User: How does a nanobody grip a site where exposed strands and a few greasy side chains sit among lysines and glutamates? The target is a bacterial dihydrofolate reductase.

Target: MNNKREKKIVAIWAEDDRHLIGVKGSLPWHLPKELNHFKEMTMGQALLMGRVTFDGMNRRVLPGRDTLILTHDPQFKAEGVSIVHSVPEALSWYRQQDKSLFIVGGASIYKAFESYYDKIIKTSVHGQFEGDTYFPLRDFSSFQEISQAFFEKDENNSHDFTVTVLEKKE

Starting nanobody: EVQLVESGGGVVQPGGSLRLSCVASRITGGPAAMAWYRQTPGNQRDWLATIEINGRTLYADSVKGRFTVSRDNAKNTVYLQMNSLRPEDTALYYCRDVYFDYWGQGTLVTVSS

This is the structural model for those sequences.
């Protein structure tokens, strides 16, 4: 009998020393190891993002993952994605299927789901960058740190980073 | 996909020791952090310990000093050495792939005189 994978609502992000997560809808850095970490965590699962984040990716649909766009625009359409217009609609979608739902930004989207996260996967990029968008939440007292992994810089990755996993208590 | 199989549970007297094993059918990729949890009837699963791919460990306060997690990456196996066992350690013990959320079926530990 195969072991069952348990689906989760997951906040996943990377931030610098000052909690910066973005510049004009894009990442402030280019760190191939961190990008690969994001790919590995999310492959085969579902992503939920706002329109600004999607536009910052030039509306690219990432292969191997279901993509949901949360927008209040009832006329918004894009090829290869599902559109939801509210948090309750996104949660309804989540309940009707078996994949984990990764909330991947931007800032207002992370905030909109603040009471629903089961799990947090946070990358702390050890450095300071210039940008305009910051992670909106600071209180993680209802979560337990259960993992921390360090990744060293190299010739293709200009900064060290640490990945921390937090899990909702209770 | 990935299968996790726990073994080594059984009945032991208070003060005794047990070693649990968790064998993974393959490495999942990514950080490959593995954790042990336990569950008593009517309660949520409680996190006990995590071991990272490089051997670094984290422990819940309730088991520090009594439990030791280790791994043998060549065998895709994680161990939980449990010492100085108490009746309140009686539970179903699970291993978990932390990042990909695979769970084993559990192995029962009973601490009873």
């Amino acid at each position: 009998m195969n072991n069952k994978r348990e689906k989760k609502i997951v906040a996943i992000w990377a931030e610098d020393d000052r909690h910066l997560i973005g510049v004009k809808g894009s990442l402030p850095w280019h760190l191939p190891k961190e990008l690969n970490h994001f790919k590995e965590m999310t492959m085969g699962q579902a992503l939920l993002m706002g329109r600004v984040t999607f536009d910052g990716m030039n509306r690219r649909v990432l292969p191997g993952r279901d993509t949901l766009i949360l927008t209040h625009d009832p006329q918004f359409k894009a090829e290869g994605v599902s559109i939801v217009h509210s948090v309750p609609e996104a949660l309804s979608w989540y309940r009707q299927q078996d994949k984990s739902l990764f909330i991947v930004g931007g800032a207002s989207i992370y905030k909109a789901f603040e009471s629903y996260y089961d799990k947090i996967i946070k990358t702390s990029v050890h450095g300071q960058f210039e940008g305009d968008t910051y992670f909106p939440l600071r209180d993680f007292s209802s979560f337990q740190e259960i993992s921390q992994a360090f990744f060293e810089k190299d010739e293709n990755n200009s900064h060290d980073f640490t990945v921390t996993v937090l899990e909702k208590k209770e | 996909e990935v299968q996790l199989v726990e073994s080594g549970g059984g009945v032991v007297q208070p003060g005794g020791s047990l070693r649990l094993s968790c064998v993974a059918s393959r490495i999942t990729g990514g950080p490959a952090a593995m954790a042990w949890y336990r569950q008593t009837p009517g309660n949520q699963r409680d996190w006990l310990a995590t071991i990272e791919i490089n051997g670094r460990t984290l422990y819940a306060d309730s088991v520090k000093g009594r439990f030791t997690v280790s791994r043998d990456n060549a065998k895709n196996t994680v161990y939980l050495q449990m010492n100085s066992l108490r009746p309140e350690d009686t539970a179903l013990y699970y291993c978990r792939d932390v990042y990909f959320d695979y769970w084993g079926q559990g192995t029962l530990v009973t601490v009873s005189s």

Model: It has to cover the nonpolar surface while finding partners for the charges and backbone groups it takes out of water. At the start, CDR2 lies along the target strand around I146, CDR3 reaches between the strands and the helix bearing M41, and the framework meets several charged residues. All structures and binding effects here are inferred by computation, not observed. Numbering is sequential along each chain, with no antibody scheme, and each variant is compared with the baseline, the best design so far.

User: What does the binder mutation V98->T do?

Model: V98, in CDR3, rests against target I146 and V165, and its backbone hydrogen-bonds to K119. The mutation brings a large predicted loss, with no reliable bound arrangement. Threonine has nearly the same shape, so the likely cost is a hydroxyl placed against nonpolar neighbours. The starting design remains the baseline.

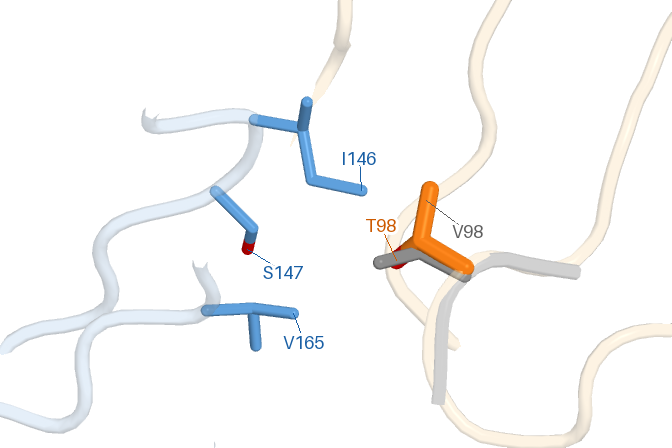
V98->T, with the old side chain gray, the new one orange, and target I146, S147 and V165 blue. In every panel, a dashed line is a polar contact in that particular model; the discussion ignores those that don't recur across predictions.

User: What about Y99->F together with D101->G, both in CDR3?

Model: Y99 contacts target M41, I121, V163 and V165 and hydrogen-bonds to S147 and, through its backbone, K119. D101 forms a salt bridge with target K119, leans on K8 and pairs backbones with E6. The variant scores far below the baseline and cannot be placed with confidence. Losing the hydroxyl, losing the charge or loosening the loop could each contribute.

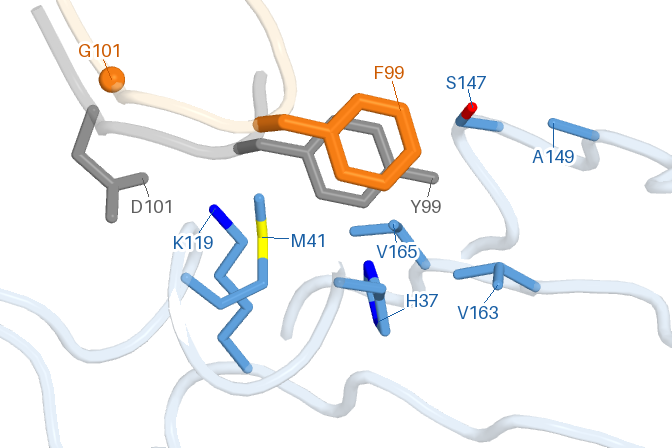
Y99->F and D101->G near target M41, K119, S147 and V165.

User: And Y99->W alone, enlarging the ring over that nonpolar patch?

Model: The modelled interaction is essentially unchanged, so tyrosine stays. Tryptophan keeps both hydrogen bonds and gains target H37, Q148 and A149 while leaving I121, and binder P31 now meets A149. The larger ring seems to fit without adding any advantage.

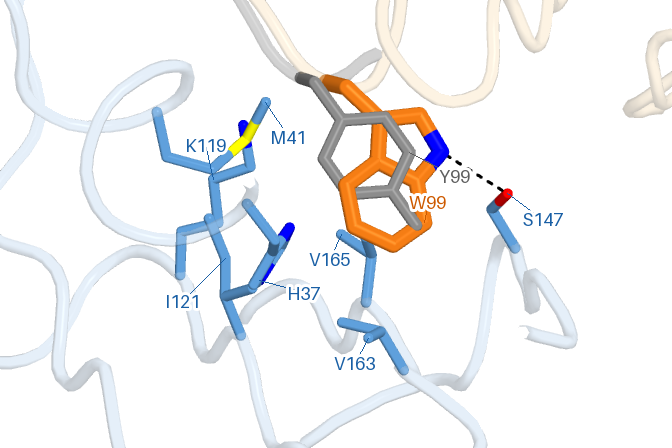
Y99->W among target H37, M41, I121, S147 and V163.

User: Binder A33, in CDR1, only grazes target S147. How does A33->F fare?

Model: It is strongly disfavored by the calculation, and no convincing complex emerges. There may simply be too little room for a ring beside the target strand.

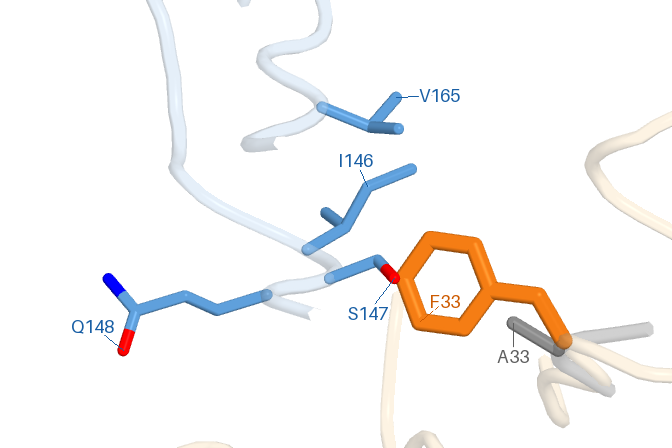
A33->F, laid onto the baseline pose beside target I146, S147 and Q148.

User: Binder Y102 lies against target R5. What follows from Y102->G?

Model: A large predicted loss, with the binding pose left uncertain. Glycine removes the surface that the arginine rests on and may also make the end of CDR3 too flexible.

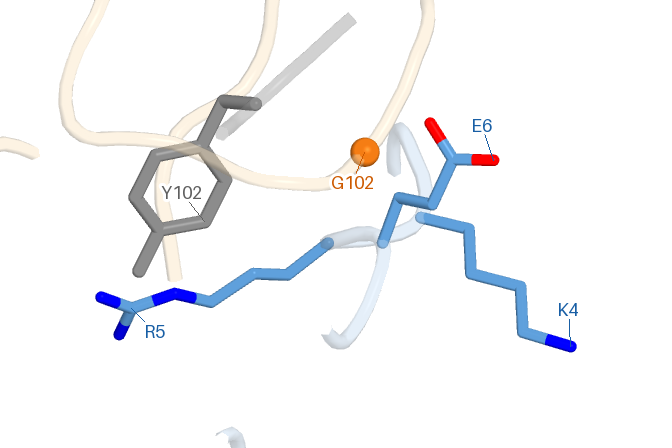
Y102->G, overlaid on the baseline pose near target K4, R5 and E6.

User: What of R56->Q in CDR2, where the arginine just brushes target Q148?

Model: It is predicted to impair binding, and the model settles on no dependable pose. So faint a contact does not explain the result.

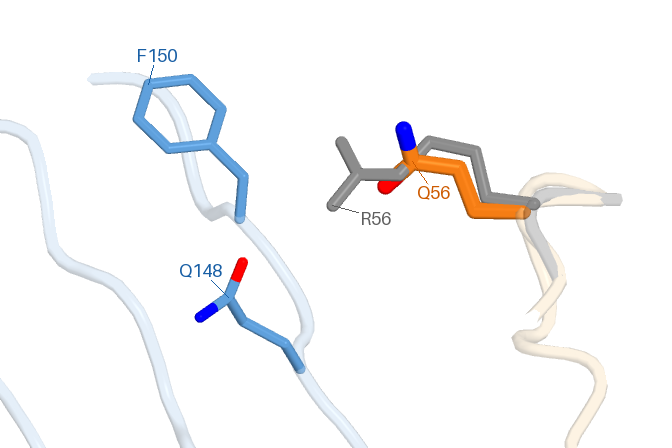
R56->Q, placed on the baseline pose near target Q148 and F150.

User: How does Y99->D compare, putting a charge where the ring covers the nonpolar patch and bonds to target S147?

Model: It gives a large predicted gain and becomes the baseline. Aspartate retains only the contact with target M41 and the backbone bond to K119, while binder F100 loses touch with target E40. These thinner contacts do not account for the gain, though it suggests that tyrosine's bond to S147 is dispensable.

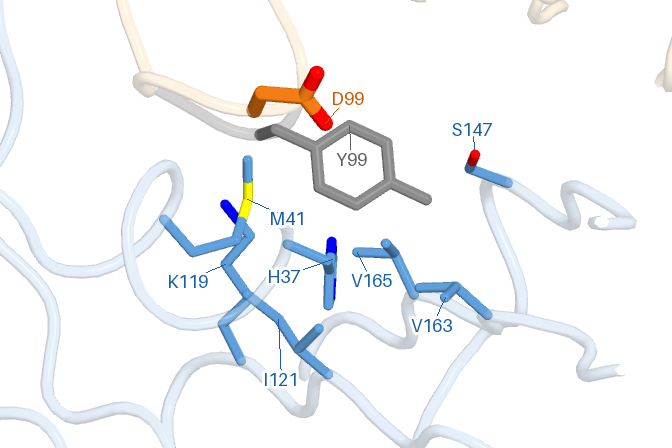
Y99->D with target M41, K119, I121, S147 and V165.

User: What happens with T50->L and L58->I in CDR2?

Model: T50 sits against target I146 and hydrogen-bonds to its backbone, while L58 now touches E145. The modelled interaction gets much weaker, with no trustworthy pose. Leucine cannot replace threonine's side-chain hydrogen bond, a plausible cause, but the second mutation may share the blame.

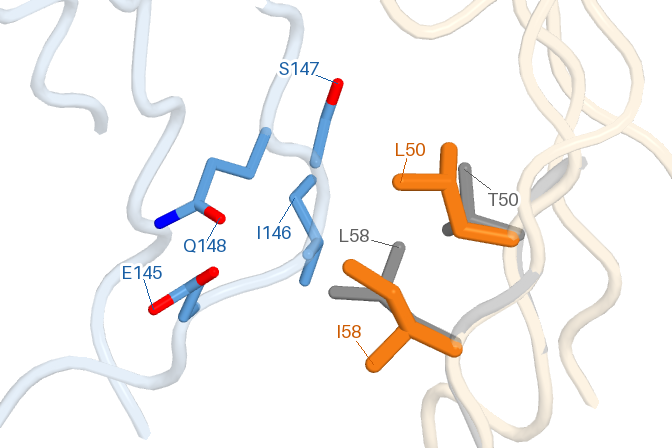
T50->L and L58->I, superimposed on the baseline pose along target E145 to Q148.

User: And R56->G combined with D99->F?

Model: Binder R56 has no lasting target contact at this point, and D99 has its M41 contact and backbone bond to K119. The pair is predicted to improve binding, and both mutations join the baseline. G56 makes no steady contact either, whereas F99 keeps the backbone bond and spreads across target H37, M41, I121, V163 and V165. Covering that patch is a likely benefit, although glycine's share cannot be separated.

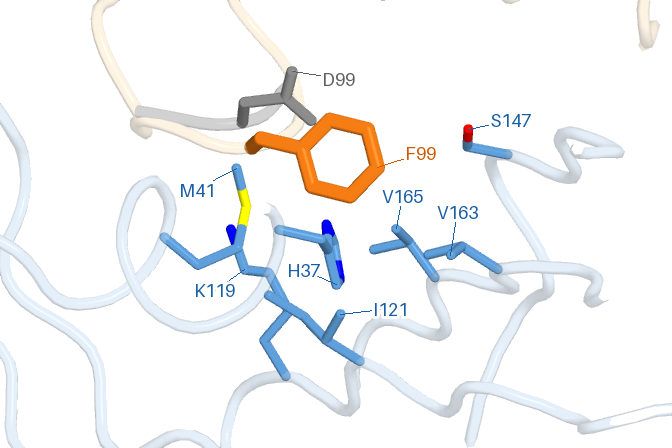
D99->F among target H37, M41, I121, V163 and V165.

User: What if that ring becomes an aliphatic side chain, with F99->L?

Model: The variant scores below the baseline, so phenylalanine stays. Leucine holds on to target M41 and the backbone bond to K119 but loses H37, I121, V163 and V165. Shorter reach probably matters here, though coverage cannot be the whole story, since aspartate outranks tyrosine.

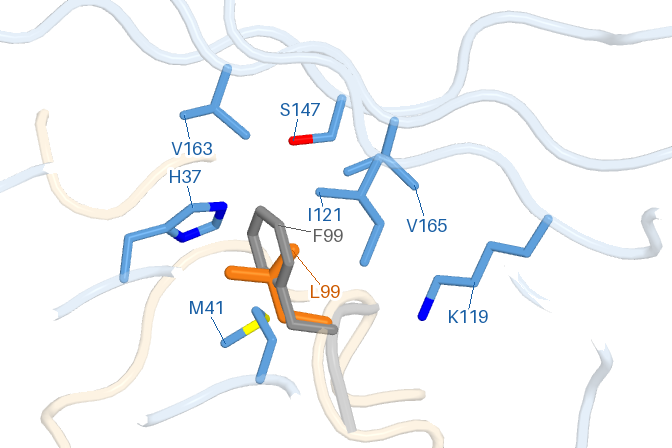
F99->L with target H37, M41, I121, V163 and V165.

User: How about T50->I with L58->Y?

Model: Binder T50 bonds to the target's I146 backbone and touches I146 and S147, while L58 lies against E145 and S147. The calculation heavily disfavors the pair and finds no clear way to dock it. The threonine hydroxyl is again missing, though the bulk of tyrosine could also disturb the fit.

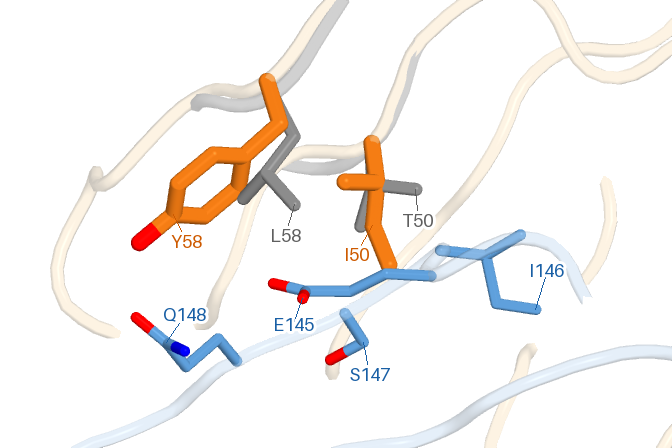
T50->I and L58->Y, laid onto the baseline pose by target E145, I146 and S147.

User: What does L58->K do by itself, given leucine's contacts with target E145 and S147?

Model: It scores level with the baseline, which keeps leucine. Lysine stays against target E145 and adds a salt bridge to it, but gives up S147. An exposed ion pair may only just repay the lost contact and displaced water.

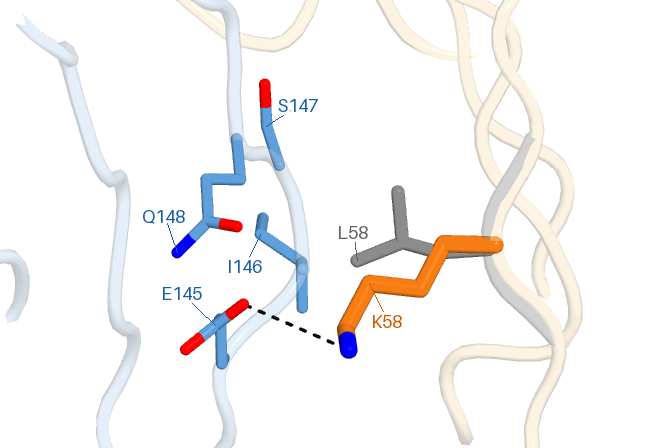
L58->K beside target E145, I146 and S147.

User: And E52->D paired with L58->I?

Model: E52, in CDR2, lies along target S147 and Q148, hydrogen-bonding to the serine and to the Q148 backbone. L58 touches E145 and S147. The result is a large predicted loss. D52 contacts only target A149, and I58 merely skims E145 and I146. Aspartate looks too short to make glutamate's bonds, but both positions lose contact, so neither is singled out.

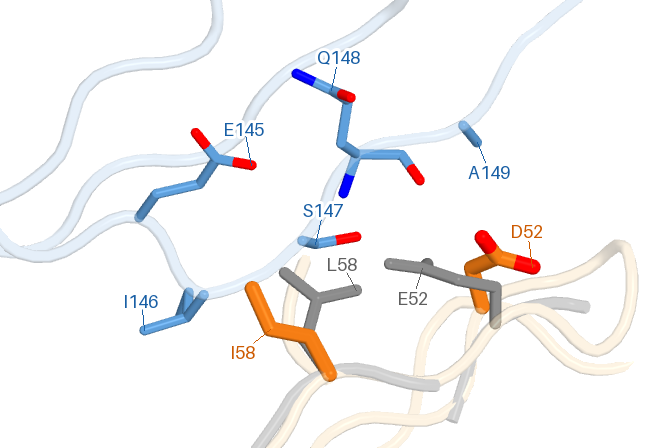
E52->D and L58->I along target E145 to A149.

User: What if E52->Y alone replaces the glutamate that bonds to target S147 and Q148?

Model: The modelled interaction gets far weaker, and no credible pose is found. A rigid ring probably cannot reproduce the carboxylate's two hydrogen bonds, and it may crowd the strand.

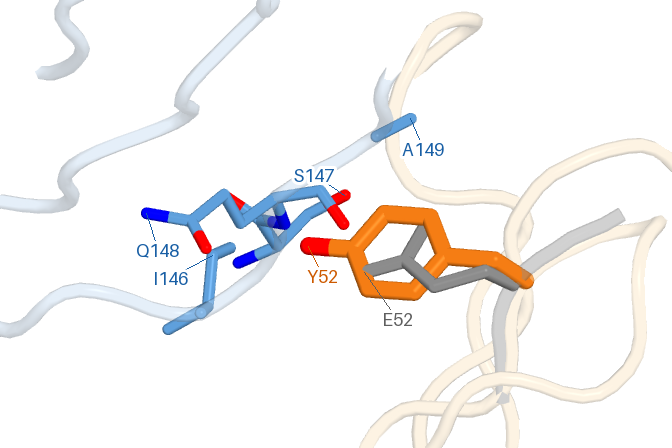
E52->Y, overlaid on the baseline pose near target S147, Q148 and A149.

User: How does F100->Q in CDR3 turn out?

Model: F100 contacts target R5, E40 and M41, and its backbone bonds to R5. The mutation yields a predicted gain and is carried into the baseline. Glutamine trades those contacts for a hydrogen bond to the target's E40 backbone, and binder V98 comes away from I146. This polar edge of the helix may suit an amide better than a ring.

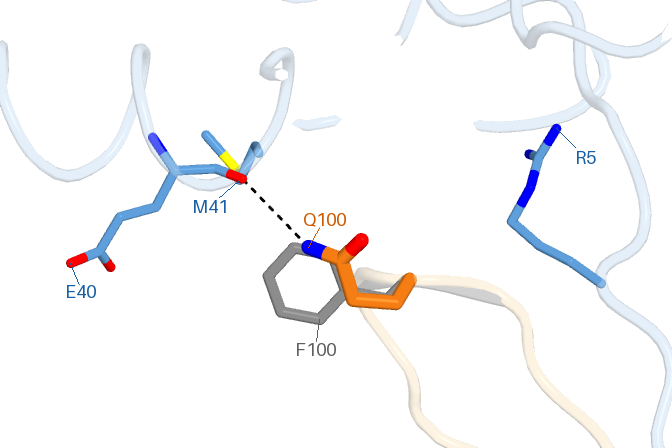
F100->Q near target R5, E40 and M41.

User: What about Y102->F, at the binder's contact with target R5?

Model: Predicted binding holds steady, and the baseline keeps tyrosine. Phenylalanine still meets target R5 and also touches K4. Taken with the glycine variant, this suggests that the ring matters and its hydroxyl is optional.

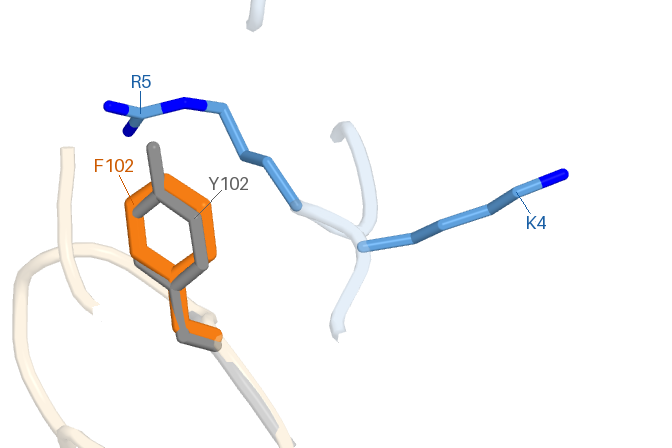
Y102->F beside target K4 and R5.

User: What is the effect of T50->I with R96->E?

Model: Binder T50 bonds to the target's I146 backbone and touches S147. R96, in CDR3, forms a salt bridge with target E167 but sits near the like charges of K8 and K119. This variant falls far below the baseline in the calculation and has no well-defined pose. Reversing the charge could suit the lysines, yet it would repel E167. With the threonine's bond also removed, the cause stays ambiguous.

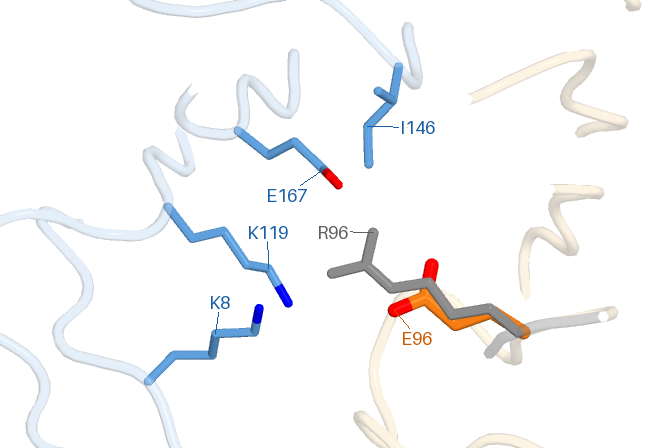
T50->I and R96->E, placed on the baseline pose near target K8, K119, I146 and E167.

User: And E52->Q together with F99->L?

Model: Binder E52 has its two hydrogen bonds and lies along target S147 to A149, while F99 covers the patch around M41 and V165. The pair is predicted to impair binding. Q52 keeps both bonds but fits less closely, and L99 retains just M41 and the backbone bond to K119. Binder V98 regains target I146, while L58 loses S147. Since F99->L is disfavored alone, it may explain the loss, leaving glutamine's effect unresolved.

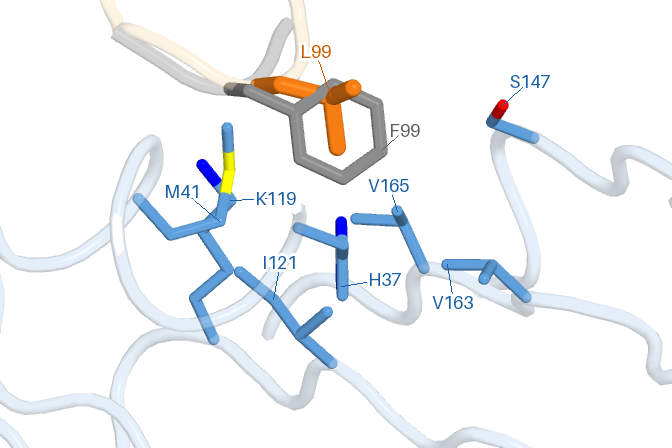
F99->L with target M41, K119, I121, V163 and V165.

User: Which design comes out best overall?

Model: The one carrying R56->G, Y99->F and F100->Q. It scores far above the start, and its interface is predicted with confidence.

Final nanobody: EVQLVESGGGVVQPGGSLRLSCVASRITGGPAAMAWYRQTPGNQRDWLATIEINGGTLYADSVKGRFTVSRDNAKNTVYLQMNSLRPEDTALYYCRDVFQDYWGQGTLVTVSS

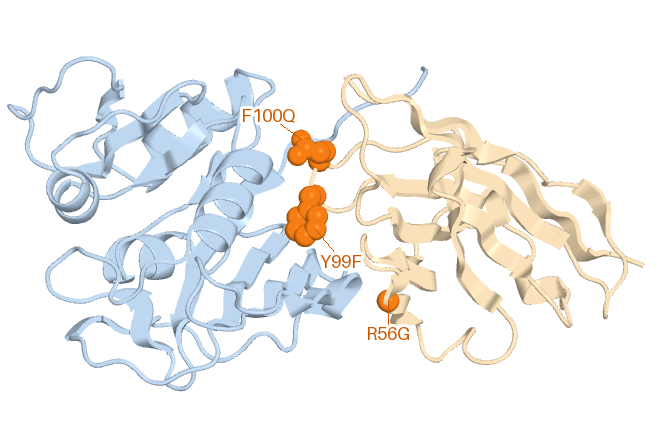
The whole final complex, with the target pale blue, the binder pale orange and the side chains that differ from the start as orange spheres.

User: What does this target want from a binder?

Model: In CDR3, the predictions favor nonpolar valine at 98 against target V165, an amide at 100 for the target's E40 backbone, and a ring at 102 against target R5. Phenylalanine at 99 covers the patch of target M41, I121, V163 and V165 and is preferred to leucine, though aspartate's unexplained gain shows that a ring is not essential.

Along the target strand, they favor glutamate at binder 52 for hydrogen bonds to S147 and Q148, and either leucine or lysine at 58. Binder T50, R96 and D101 pair with the target's I146 backbone, E167 and K119 respectively, and look worth keeping, although each is changed only alongside another mutation. Framework Y37, R45, W47 and W103 add untested support at target E167, E6 and I146.

The calculation argues against bulky rings at binder 33 and 52, threonine at 98, glycine at 102 and glutamine at 56, and, less certainly, against nonpolar replacements for T50.